Client: What is the target, and where does the binder sit?

Consultant: It is a nitrile hydratase alpha/thiocyanate hydrolase gamma domain-containing protein from Paenibacillaceae, possibly just one domain of it. The site spans its N-terminus, parts of its helices and nearby loops. Every structure and binding verdict here is computed, not measured.

Client: The target sequence is: MSINQMHMNQIVQRAWEDATFKEKLLADPKAAIKELLGISIPDHIQLTTIEEKLNQYVLVLPPNPSEVVKDTPVAKKGVWH

The starting antibody Fv is: VH: QVQLVQSGAEVKKPGSSVKVSCKASGGSIKKLLISWVRQAPGQGLEWMGWIYPASKLTNYAQKFQGRVIITADESSNTAYMELNSLKSEDTAVYYCAKTEIDLLDILFFNPLGYLDIWGQGTMVTVSS VL: DIVLTQTPLSLPVSLGDQASISCRSSQSLLDSDSSNSLHWYLQKPGQSPKLLIYKVSNRASGVPDRFSGSGSGTDFTLKISRVEAEDLGVYFCSQESDDDTITFGAGTKLELK

Here is the predicted structure of the unmutated complex.
């Protein structure tokens, strides 16, 4: 299990155990992650949490590859967990 | 630029333990993924494990699981590798090294495991 | 568990020669979380290893452009266009697995004939 997966498991497990933490994670994920893991995410990063629900689907639209930004900076190892 | 300075050489008897230190300067150890790598005389490199001090997560190579303990002390900006139940085969130079990473790697992507800064090495000799 | 096989284990050269070192992975590095996780280090006599090439083909800071890396999948190559005396030593390839473990090749010793 990779370190990013270990961190994700900690976040998810805490959200399942603690409804107050879950509400914080959905509303302000950076503050929730700082509280749980002690990791401060910089202001320029946008982080959104979406809770999976029955019969609810999320369509993620990637950027148009013809735009200015090529070799997207978030595609390091090509892993999007 | 981060620098890693290790503790001095050690001579140990079989069955004892050794604890090697790795002090970071030029940056906080909390922002580093610190690996330990050893090299027996005349042989290649062998990865032992890493620590991410900010979240205190560790990962050990299967060969060393149960004998190695990697820790960090944020107040002294120092990582440690302790190897227990020493054998003559553990005679090696022990290196600490850091991985070039950012927060997105630690949280969202699998970090790349290249070791961009290495300590000077610590010779550990195990003999009766 | 990925095994990295370096060939040759010893590479005798004359100064000014082109040198080529191979690293072969037991499993393809394509289409995995660890894609492009193949790196090269140089250990000069009596020194710590130093990062030479990261992510297959990127030179580390201060590495001369006579060094180049290439490859994909299972087959990777480090080339030195004109060997200089400072290039002598042992070259190691490495990779990171999907569980953040690191493995090294056995090393290739670049030495004078």
């Amino acid at each position: 299990m990779s370190i990013n997966q270990m961190h994700m498991n900690q976040i998810v497990q805490r959200a399942w155990e603690d409804a107050t933490f879950k509400e914080k994670l959905l509303a302000d994920p950076k503050a929730a992650i700082k509280e749980l893991l002690g990791i401060s995410i910089p202001d320029h990063i946008q982080l959104t949490t979406i809770e999976e629900k029955l019969n609810q689907y999320v369509l993620v639209l990637p950027p148009n590859p013809s735009e200015v930004v090529k070799d997207t900076p978030v595609a390091k190892k090509g892993v999007w967990h | 630029q981060v620098q890693l300075v290790q503790s001095g050489a050690e001579v140990k008897k079989p069955g004892s333990s050794v604890k090697v230190s790795c002090k970071a300067s030029g940056g906080s150890i909390k922002k580093l993924l610190i690996s330990w790598v050893r090299q027996a005389p005349g042989q290649g490199l062998e990865w032992m494990g890493w620590i991410y001090p900010a979240s205190k997560l560790t990962n050990y190579a299967q060969k060393f699981q149960g004998r190695v303990i990697i820790t960090a002390d944020e107040s002294s900006n120092t990582a440690y590798m302790e190897l227990n139940s020493l054998k003559s085969e553990d005679t090696a130079v022990y290196y600490c090294a850091k991985t070039e990473i950012d927060l997105l790697d630690i949280l969202f992507f699998n970090p790349l495991g290249y070791l961009d800064i290495w300590g000077q090495g610590t010779m550990v000799t195990v003999s009766s | 568990d990925i095994v990295l096989t370096q060939t040759p284990l010893s590479l005798p050269v004359s100064l000014g020669d082109q040198a080529s070192i191979s690293c072969r992975s037991s499993q393809s590095l394509l289409d995995s979380d660890s894609s492009n996780s193949l790196h090269w280090y140089l250990q000069k006599p009596g020194q710590s290893p130093k990062l030479l090439i990261y992510k297959v083909s990127n030179r580390a800071s201060g590495v001369p452009d006579r060094f180049s890396g290439s490859g994909s999948g299972t087959d990777f190559t480090l080339k030195i266009s004109r060997v200089e005396a400072e290039d002598l030593g042992v070259y190691f390839c490495s990779q990171e697995s999907d569980d953040d473990t690191i493995t090294f090749g056995a090393g290739t010793k670049l030495e004078l004939k």

Consultant: HC and LC mark the binder's heavy and light chains. Numbering runs sequentially along each chain, not by an antibody scheme.

Client: HC Asn110 grazes target Ser2, Asn4 and Val79, while HC Leu112 has no stable contact. Are HC p.Asn110Asp and p.Leu112Ile together likely to harm binding?

Consultant: No, they are predicted to be neutral. HC Asp110 forms a salt bridge with target Lys77, but the cost of pulling charges out of water may offset it. The starting design remains the running best.

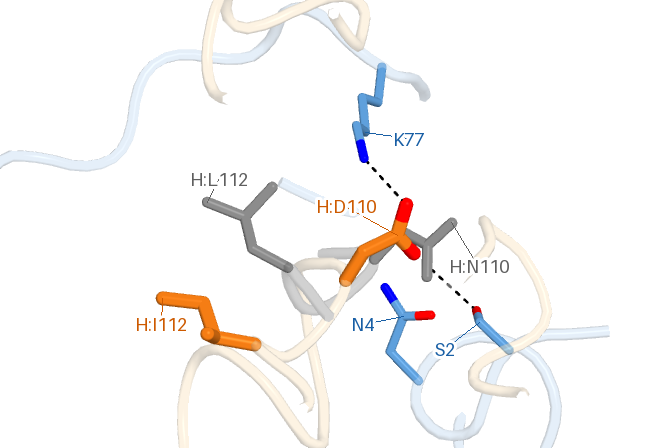
HC p.Asn110Asp and p.Leu112Ile, old side chains gray and new ones orange, with target Ser2, Asn4 and Lys77 in blue. The close-ups each come from a single predicted structure, whose polar contacts are dashed; the text follows the consensus of the predictions, so the two can differ.

Client: HC Asp105 makes a salt bridge with target Lys76. How would you characterise HC p.Asp105Tyr?

Consultant: Neutral: predicted binding is about the same, so it is not kept. The tyrosine rests against target Pro73, perhaps compensating for the lost charge pair.

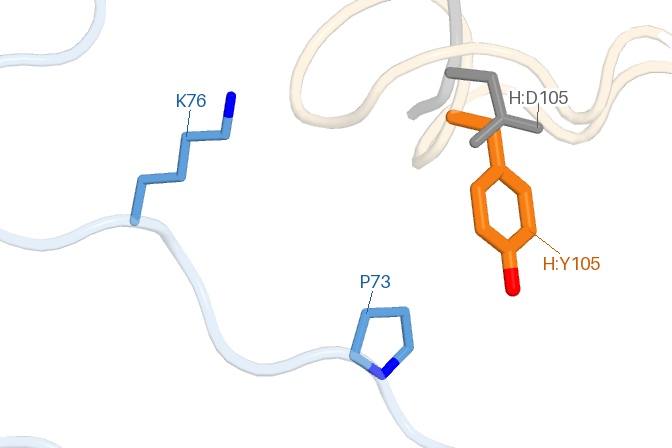
HC p.Asp105Tyr with target Pro73 and Lys76.

Client: LC Asp100 lies against target Ser2 and hydrogen-bonds to the Ile3 backbone. Does LC p.Asp100His, with HC p.Asn110Gln at that lightly touching position, impair binding?

Consultant: Yes, predicted binding is severely impaired, and both are dropped. No reliable pose emerges, so the new contacts are unknown. A histidine ring might fit poorly against the target's N-terminus, but either mutation could be responsible.

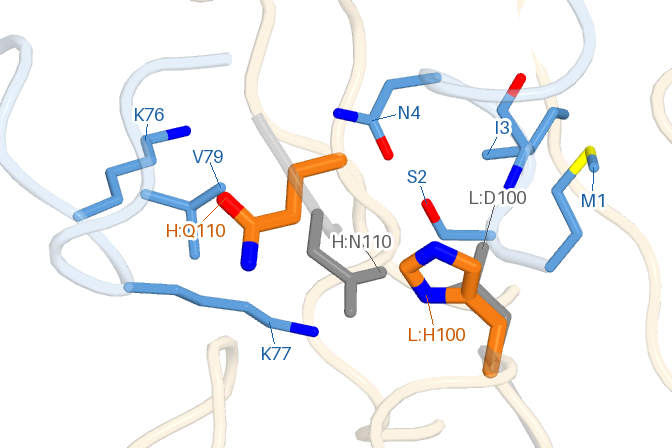
LC p.Asp100His and HC p.Asn110Gln laid onto the earlier pose, with target Ser2, Ile3, Asn4 and Lys77.

Client: HC Phe109 only brushes target Asn4 and Val74. How does HC p.Phe109Gly alter recognition?

Consultant: Modelled recognition improves, making this the running best. Glycine still brushes target Asn4, and HC Pro111 loses its packing against target Ile3, so contacts do not explain the gain. Shedding an underused ring may let CDR-H3 settle more comfortably.

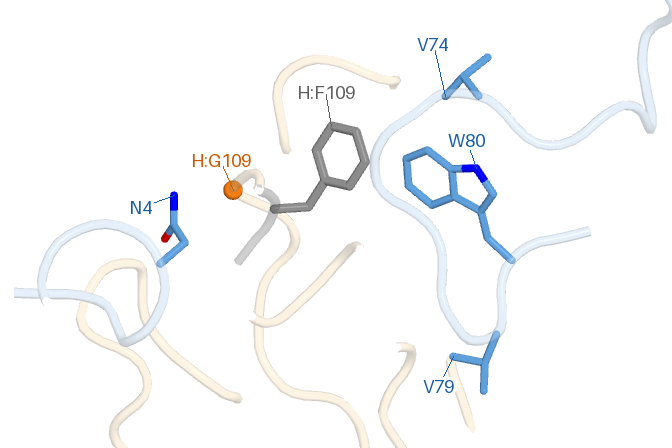
HC p.Phe109Gly with target Asn4, Val74, Val79 and Trp80.

Client: HC Ile101 has no lasting target contact. Would swapping the running best for the HC p.Ile101Leu variant improve our hit?

Consultant: No, it is a predicted setback. Leucine makes no lasting contact either, though HC Pro111 regains target Ile3. The effect may be indirect, through loop shape.

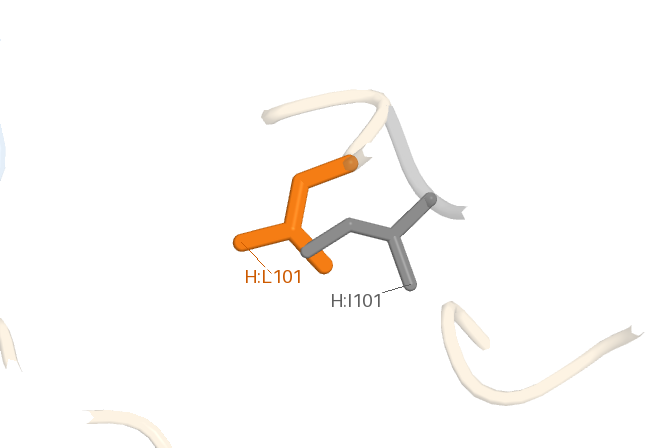
HC p.Ile101Leu, with no target residue near enough to draw.

Client: HC Leu103 packs against target Ile39 and Pro42, LC Asp100 holds target Ser2 and Ile3, and HC Tyr114 and LC Ser35 lack stable contacts. Is combining HC p.Leu103Asp and p.Tyr114Ala with LC p.Ser35Asp and p.Asp100Asn likely to be harmful?

Consultant: No, the prediction is neutral, and the running best stands. HC Asp103 only skims target Ile39 and Ser40, while HC Ala114 and LC Asp35 stay unengaged. LC Asn100 preserves the packing and backbone hydrogen bond, suggesting these need no negative charge.

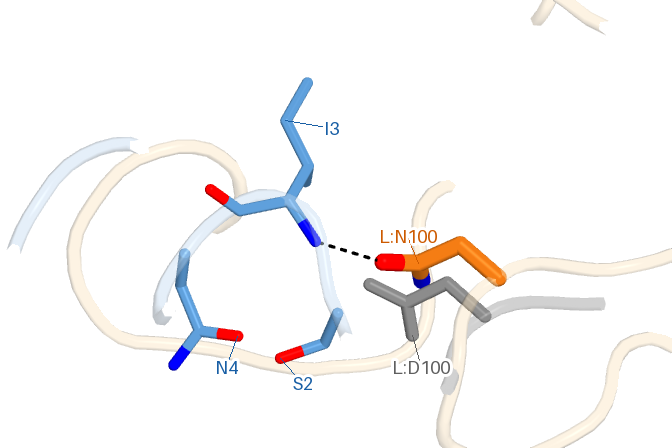
LC p.Asp100Asn with target Ser2, Ile3 and Asn4.

Client: HC Ser55, in CDR-H2, sits against target His7 and hydrogen-bonds to it. What is the effect of HC p.Ser55Leu?

Consultant: Strongly unfavourable: predicted binding suffers greatly, so serine stays. The variant has no trustworthy pose. Leucine removes the hydroxyl and adds bulk, probably too much beside target His7.

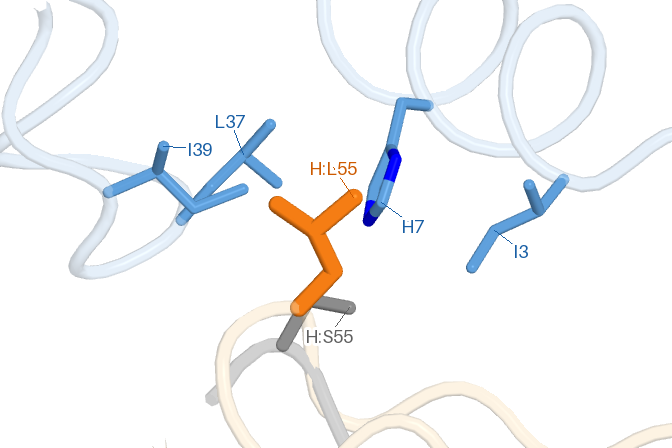
HC p.Ser55Leu laid onto the earlier pose, with target Ile3, His7, Leu37 and Ile39.

Client: LC Asp99, in CDR-L3, rests on target Met1. Does LC p.Asp99Trp impair binding?

Consultant: Yes, computed binding is impaired, and it is set aside. Tryptophan merely grazes target Met1 and Ser2, although HC Pro111 again meets target Ile3. The chain end seems to offer no pocket for a large ring.

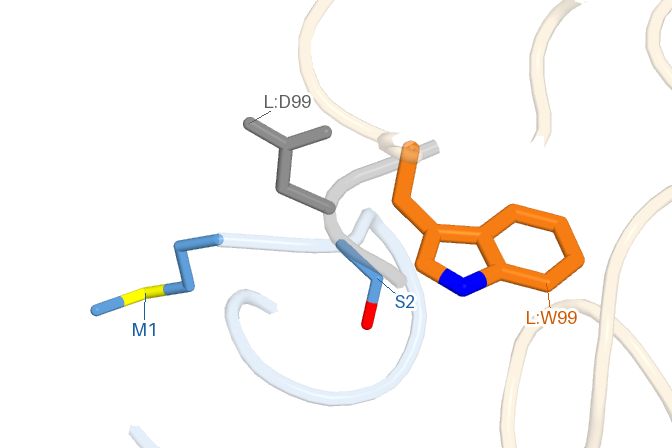
LC p.Asp99Trp with target Met1 and Ser2.

Client: In CDR-H3, HC Leu103 contacts target Ile39 and Pro42, while HC Ile106 touches target Ile3 and makes a backbone hydrogen bond to His7. How do HC p.Leu103Trp and p.Ile106Leu alter recognition?

Consultant: Predicted recognition improves greatly, and this becomes the running best. In a shifted pose, HC Trp103 covers target Ile41, Pro42 and Ile45. HC Leu106 keeps the hydrogen bond and packs against target Ile3, His7 and Ile39. HC Leu107 gains target Ile33, while HC Leu104 loses target Ile45. The pair probably fits this hydrophobic surface better, though neither mutation can take sole credit.

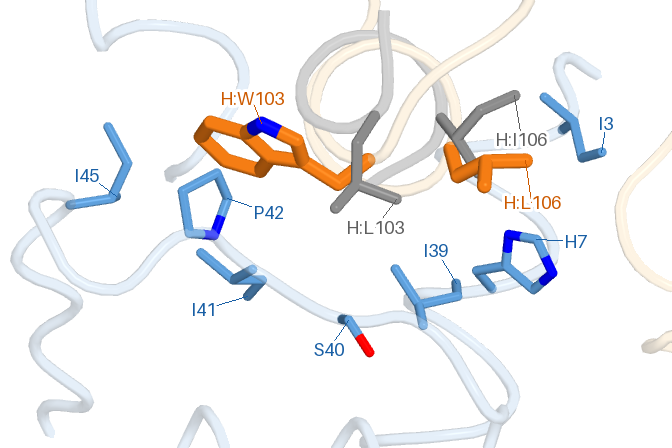
HC p.Leu103Trp and p.Ile106Leu with target Ile3, His7, Ile39, Ile41, Pro42 and Ile45.

Client: HC Tyr52 meets target Ile3 and His7, and HC Leu57 meets target Met6 and His7. HC Ile101 now grazes target Ile3, and HC Asn110 has no stable partner. Would adopting HC p.Tyr52Phe, p.Leu57Ala, p.Ile101Val and p.Asn110Gly improve our hit?

Consultant: Yes, it is a predicted improvement, and all four join the running best. HC Phe52 adds target Ile39, HC Ala57 rests on target Ile3, and HC Val101 and Gly110 make no steady contact. HC Ser55 also gains target Leu37, and HC Asn59 gains target Met6. Trimmer side chains may let CDR-H2 nestle closer, but the contributions cannot be separated.

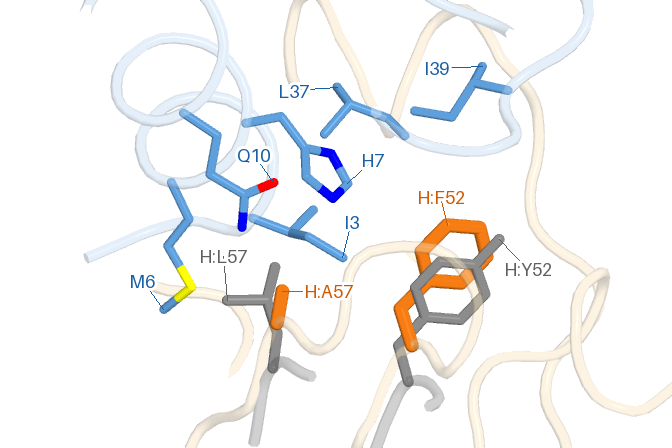
HC p.Tyr52Phe and p.Leu57Ala with target Ile3, Met6, His7, Leu37 and Ile39.

Client: HC Trp103 covers target Ile41, Pro42 and Ile45, and HC Leu106 engages target Ile3, His7 and Ile39. Are HC p.Trp103Asn and p.Leu106Ile likely to be harmful?

Consultant: No, they are predicted to be neutral, and the running best is unchanged. HC Ile106 keeps leucine's contacts, and HC Asn103 touches target Ile39 and hydrogen-bonds to the Ser40 backbone. HC Leu104, LC Asp33 and LC Asp99 pick up packing with target Ile45, Lys77 and Met1 respectively, while HC Ala57 loses target Ile3. The new interactions may make up for the missing ring.

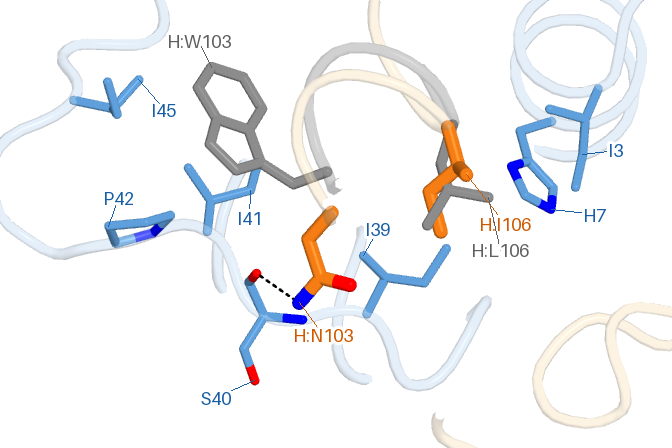
HC p.Trp103Asn and p.Leu106Ile with target Ile3, His7, Ile39, Ser40 and Pro42.

Client: With HC Trp103 still on that hydrophobic patch, how would you characterise HC p.Trp103Asp alone?

Consultant: Unfavourable: predicted binding suffers, so tryptophan stays. Aspartate makes the same contacts as asparagine did, HC Leu104 gains target Pro42 and Ile45, and LC Asp100 forms a salt bridge with target Lys77. Trading the ring for a charge beside nonpolar residues may cost more than these repay. Aspartate was tolerated earlier, but there it replaced leucine amid other mutations.

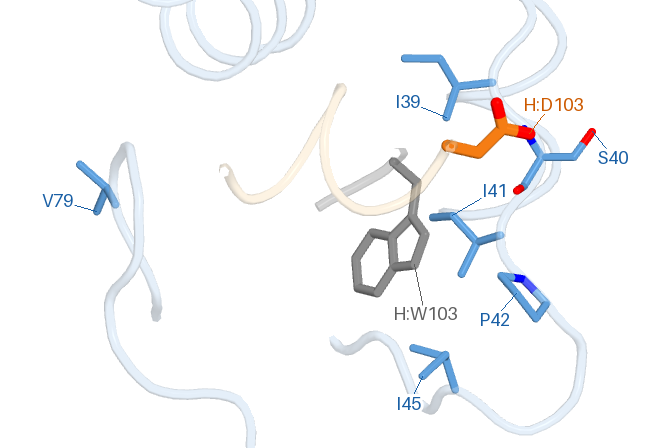
HC p.Trp103Asp with target Ile39, Ser40, Ile41, Pro42 and Ile45.

Client: HC Thr58 skims target Met6, and LC Asp99 now skims target Met1 and Ser2. Do HC p.Thr58Ser and LC p.Asp99Glu impair binding?

Consultant: No, modelled binding is left intact, though neither is carried forward. HC Ser58 still skims target Met6, which HC Ala57 now packs against. LC Glu99 hydrogen-bonds to the target Met1 backbone, perhaps worth little at a mobile chain end.

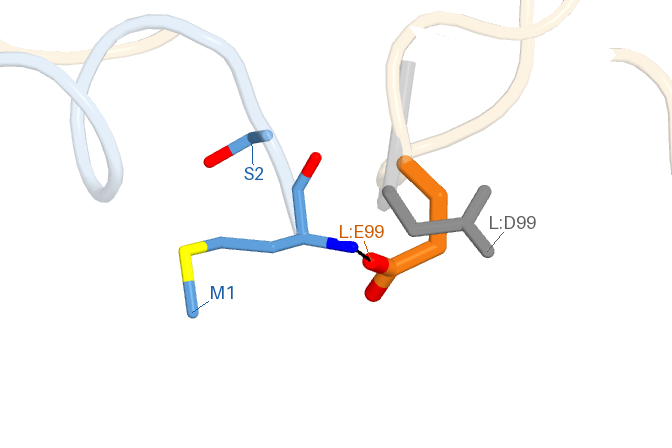
LC p.Asp99Glu with target Met1 and Ser2.

Client: HC Leu107 packs against target Ile33, Ile39 and Ile41, and HC Leu104 against target Val79. LC Asp33 hydrogen-bonds to the target Lys77 backbone, while HC Asp102 is unengaged. How do HC p.Asp102His, p.Leu104Phe and p.Leu107Asn with LC p.Asp33Thr alter recognition?

Consultant: Predicted recognition worsens sharply, and the variant is discarded. The pose moves, none of the new HC residues holds the target, and LC Thr33 only brushes target Lys76. HC Leu106 loses its bond to target His7 and its packing with Ile39. HC Leu112 loses target Ile3, though LC Asp99 gains target Met1. Putting polar asparagine among isoleucines is a plausible cause, but it is not isolated.

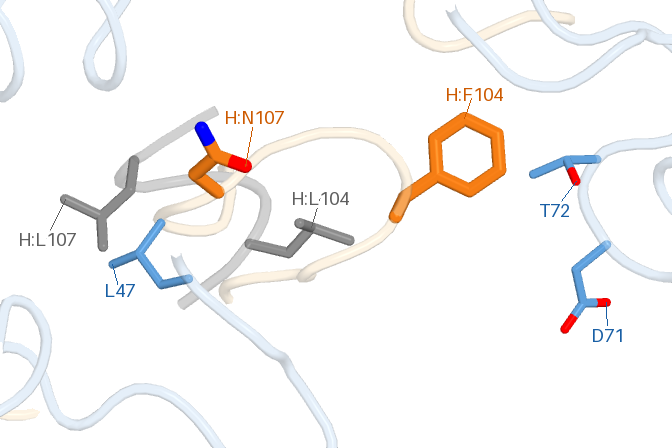
HC p.Leu107Asn and p.Leu104Phe, the old binder laid onto the new pose, with target Leu47, Asp71 and Thr72.

Client: HC Thr58 lightly touches target Met6, and HC Leu106 sits among target Ile3, His7 and Ile39. Would switching to HC p.Thr58Ile with p.Leu106Thr improve our hit?

Consultant: No, it is a computed setback. HC Ile58 remains peripheral, and LC Asp99 gains target Met1. HC Thr106 keeps the backbone bond to target His7 but loses its packing, suggesting that a smaller, polar side chain fills this spot poorly.

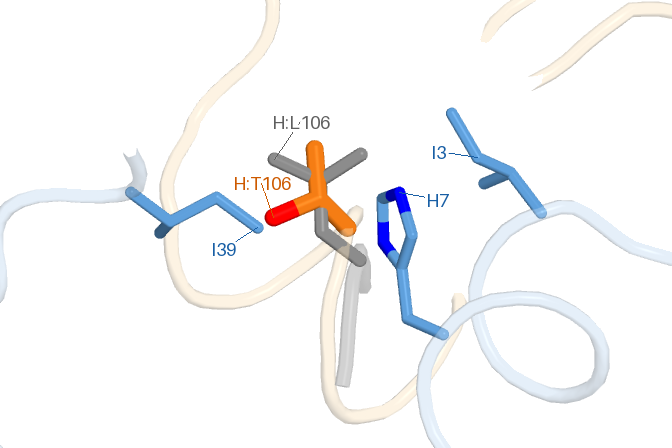
HC p.Leu106Thr with target Ile3, His7 and Ile39.

Client: HC Leu33 grazes target Ile3, and HC Ala57 rests on it. HC Ser55 engages target His7 and Leu37, and HC Asp105 pairs with target Lys76. What is the effect of HC p.Leu33Ile, p.Ser55Asp, p.Ala57Gly and p.Asp105Ala?

Consultant: Unfavourable: binding is expected to suffer, so none is kept. HC Ile33 still grazes target Ile3. HC Asp55 hydrogen-bonds to target His7 but no longer packs, and HC Gly57 loses contact. HC Ala105 gives up the salt bridge and just brushes target Ile3 and Asn4. Several losses probably add up.

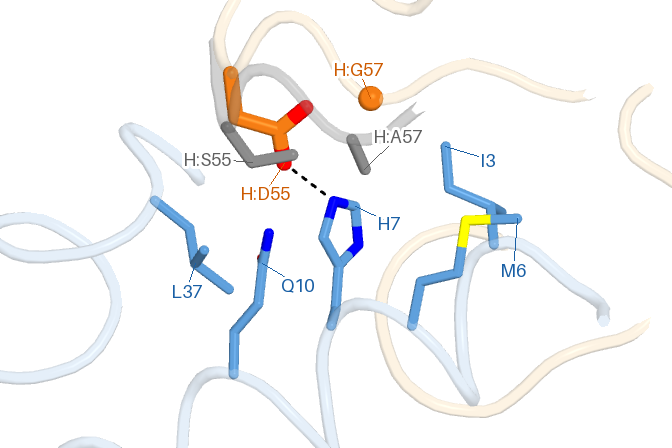
HC p.Ser55Asp and p.Ala57Gly with target Ile3, Met6, His7, Gln10 and Leu37.

Client: Which design is best overall?

Consultant: The one carrying HC p.Tyr52Phe, p.Leu57Ala, p.Ile101Val, p.Leu103Trp, p.Ile106Leu, p.Phe109Gly and p.Asn110Gly, with LC unchanged. It is predicted to bind far better than the start, and its interface is modelled with confidence.

Its sequence is: VH: QVQLVQSGAEVKKPGSSVKVSCKASGGSIKKLLISWVRQAPGQGLEWMGWIFPASKATNYAQKFQGRVIITADESSNTAYMELNSLKSEDTAVYYCAKTEVDWLDLLFGGPLGYLDIWGQGTMVTVSS VL: DIVLTQTPLSLPVSLGDQASISCRSSQSLLDSDSSNSLHWYLQKPGQSPKLLIYKVSNRASGVPDRFSGSGSGTDFTLKISRVEAEDLGVYFCSQESDDDTITFGAGTKLELK

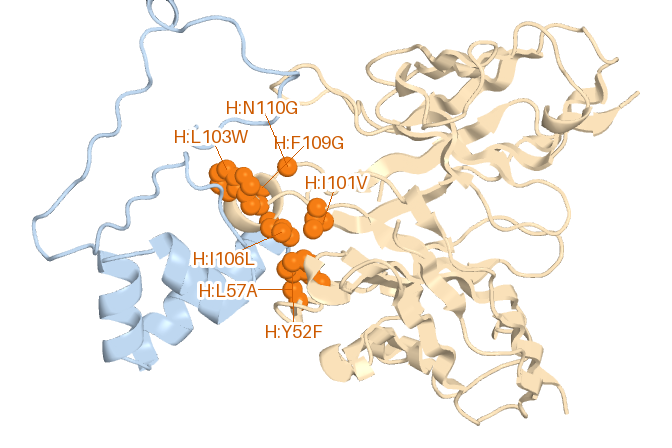
The whole final complex, target pale blue and binder pale orange, with side chains that differ from the start as orange spheres.

Client: What does this target want from a binder?

Consultant: The predictions favour a hydrophobic CDR-H3 against the target's isoleucine-rich surface. That means leucine or isoleucine at HC 106 beside target Ile3, His7 and Ile39, and HC Leu107 against target Ile33, Ile39 and Ile41. Tryptophan suits HC 103, although asparagine does about as well alongside HC Ile106. Glycine is preferred to phenylalanine at HC 109.

In CDR-H2, they favour aromatic HC Trp50 and Phe52 around target Ile3, a small hydrogen-bonding serine at HC 55 beside target His7, and alanine at HC 57, though positions 52 and 57 changed only in groups and 50 never varied. At the rim, aspartate or asparagine at LC 100 holds the target Ile3 backbone, while extra salt bridges bring no evident gain.

They argue against bulk at HC 55 or LC 99, leucine at HC 101, and replacing HC Trp103 with aspartate. On the weaker evidence of combined mutations, they also disfavour histidine at LC 100 and polar side chains at HC 106 or 107.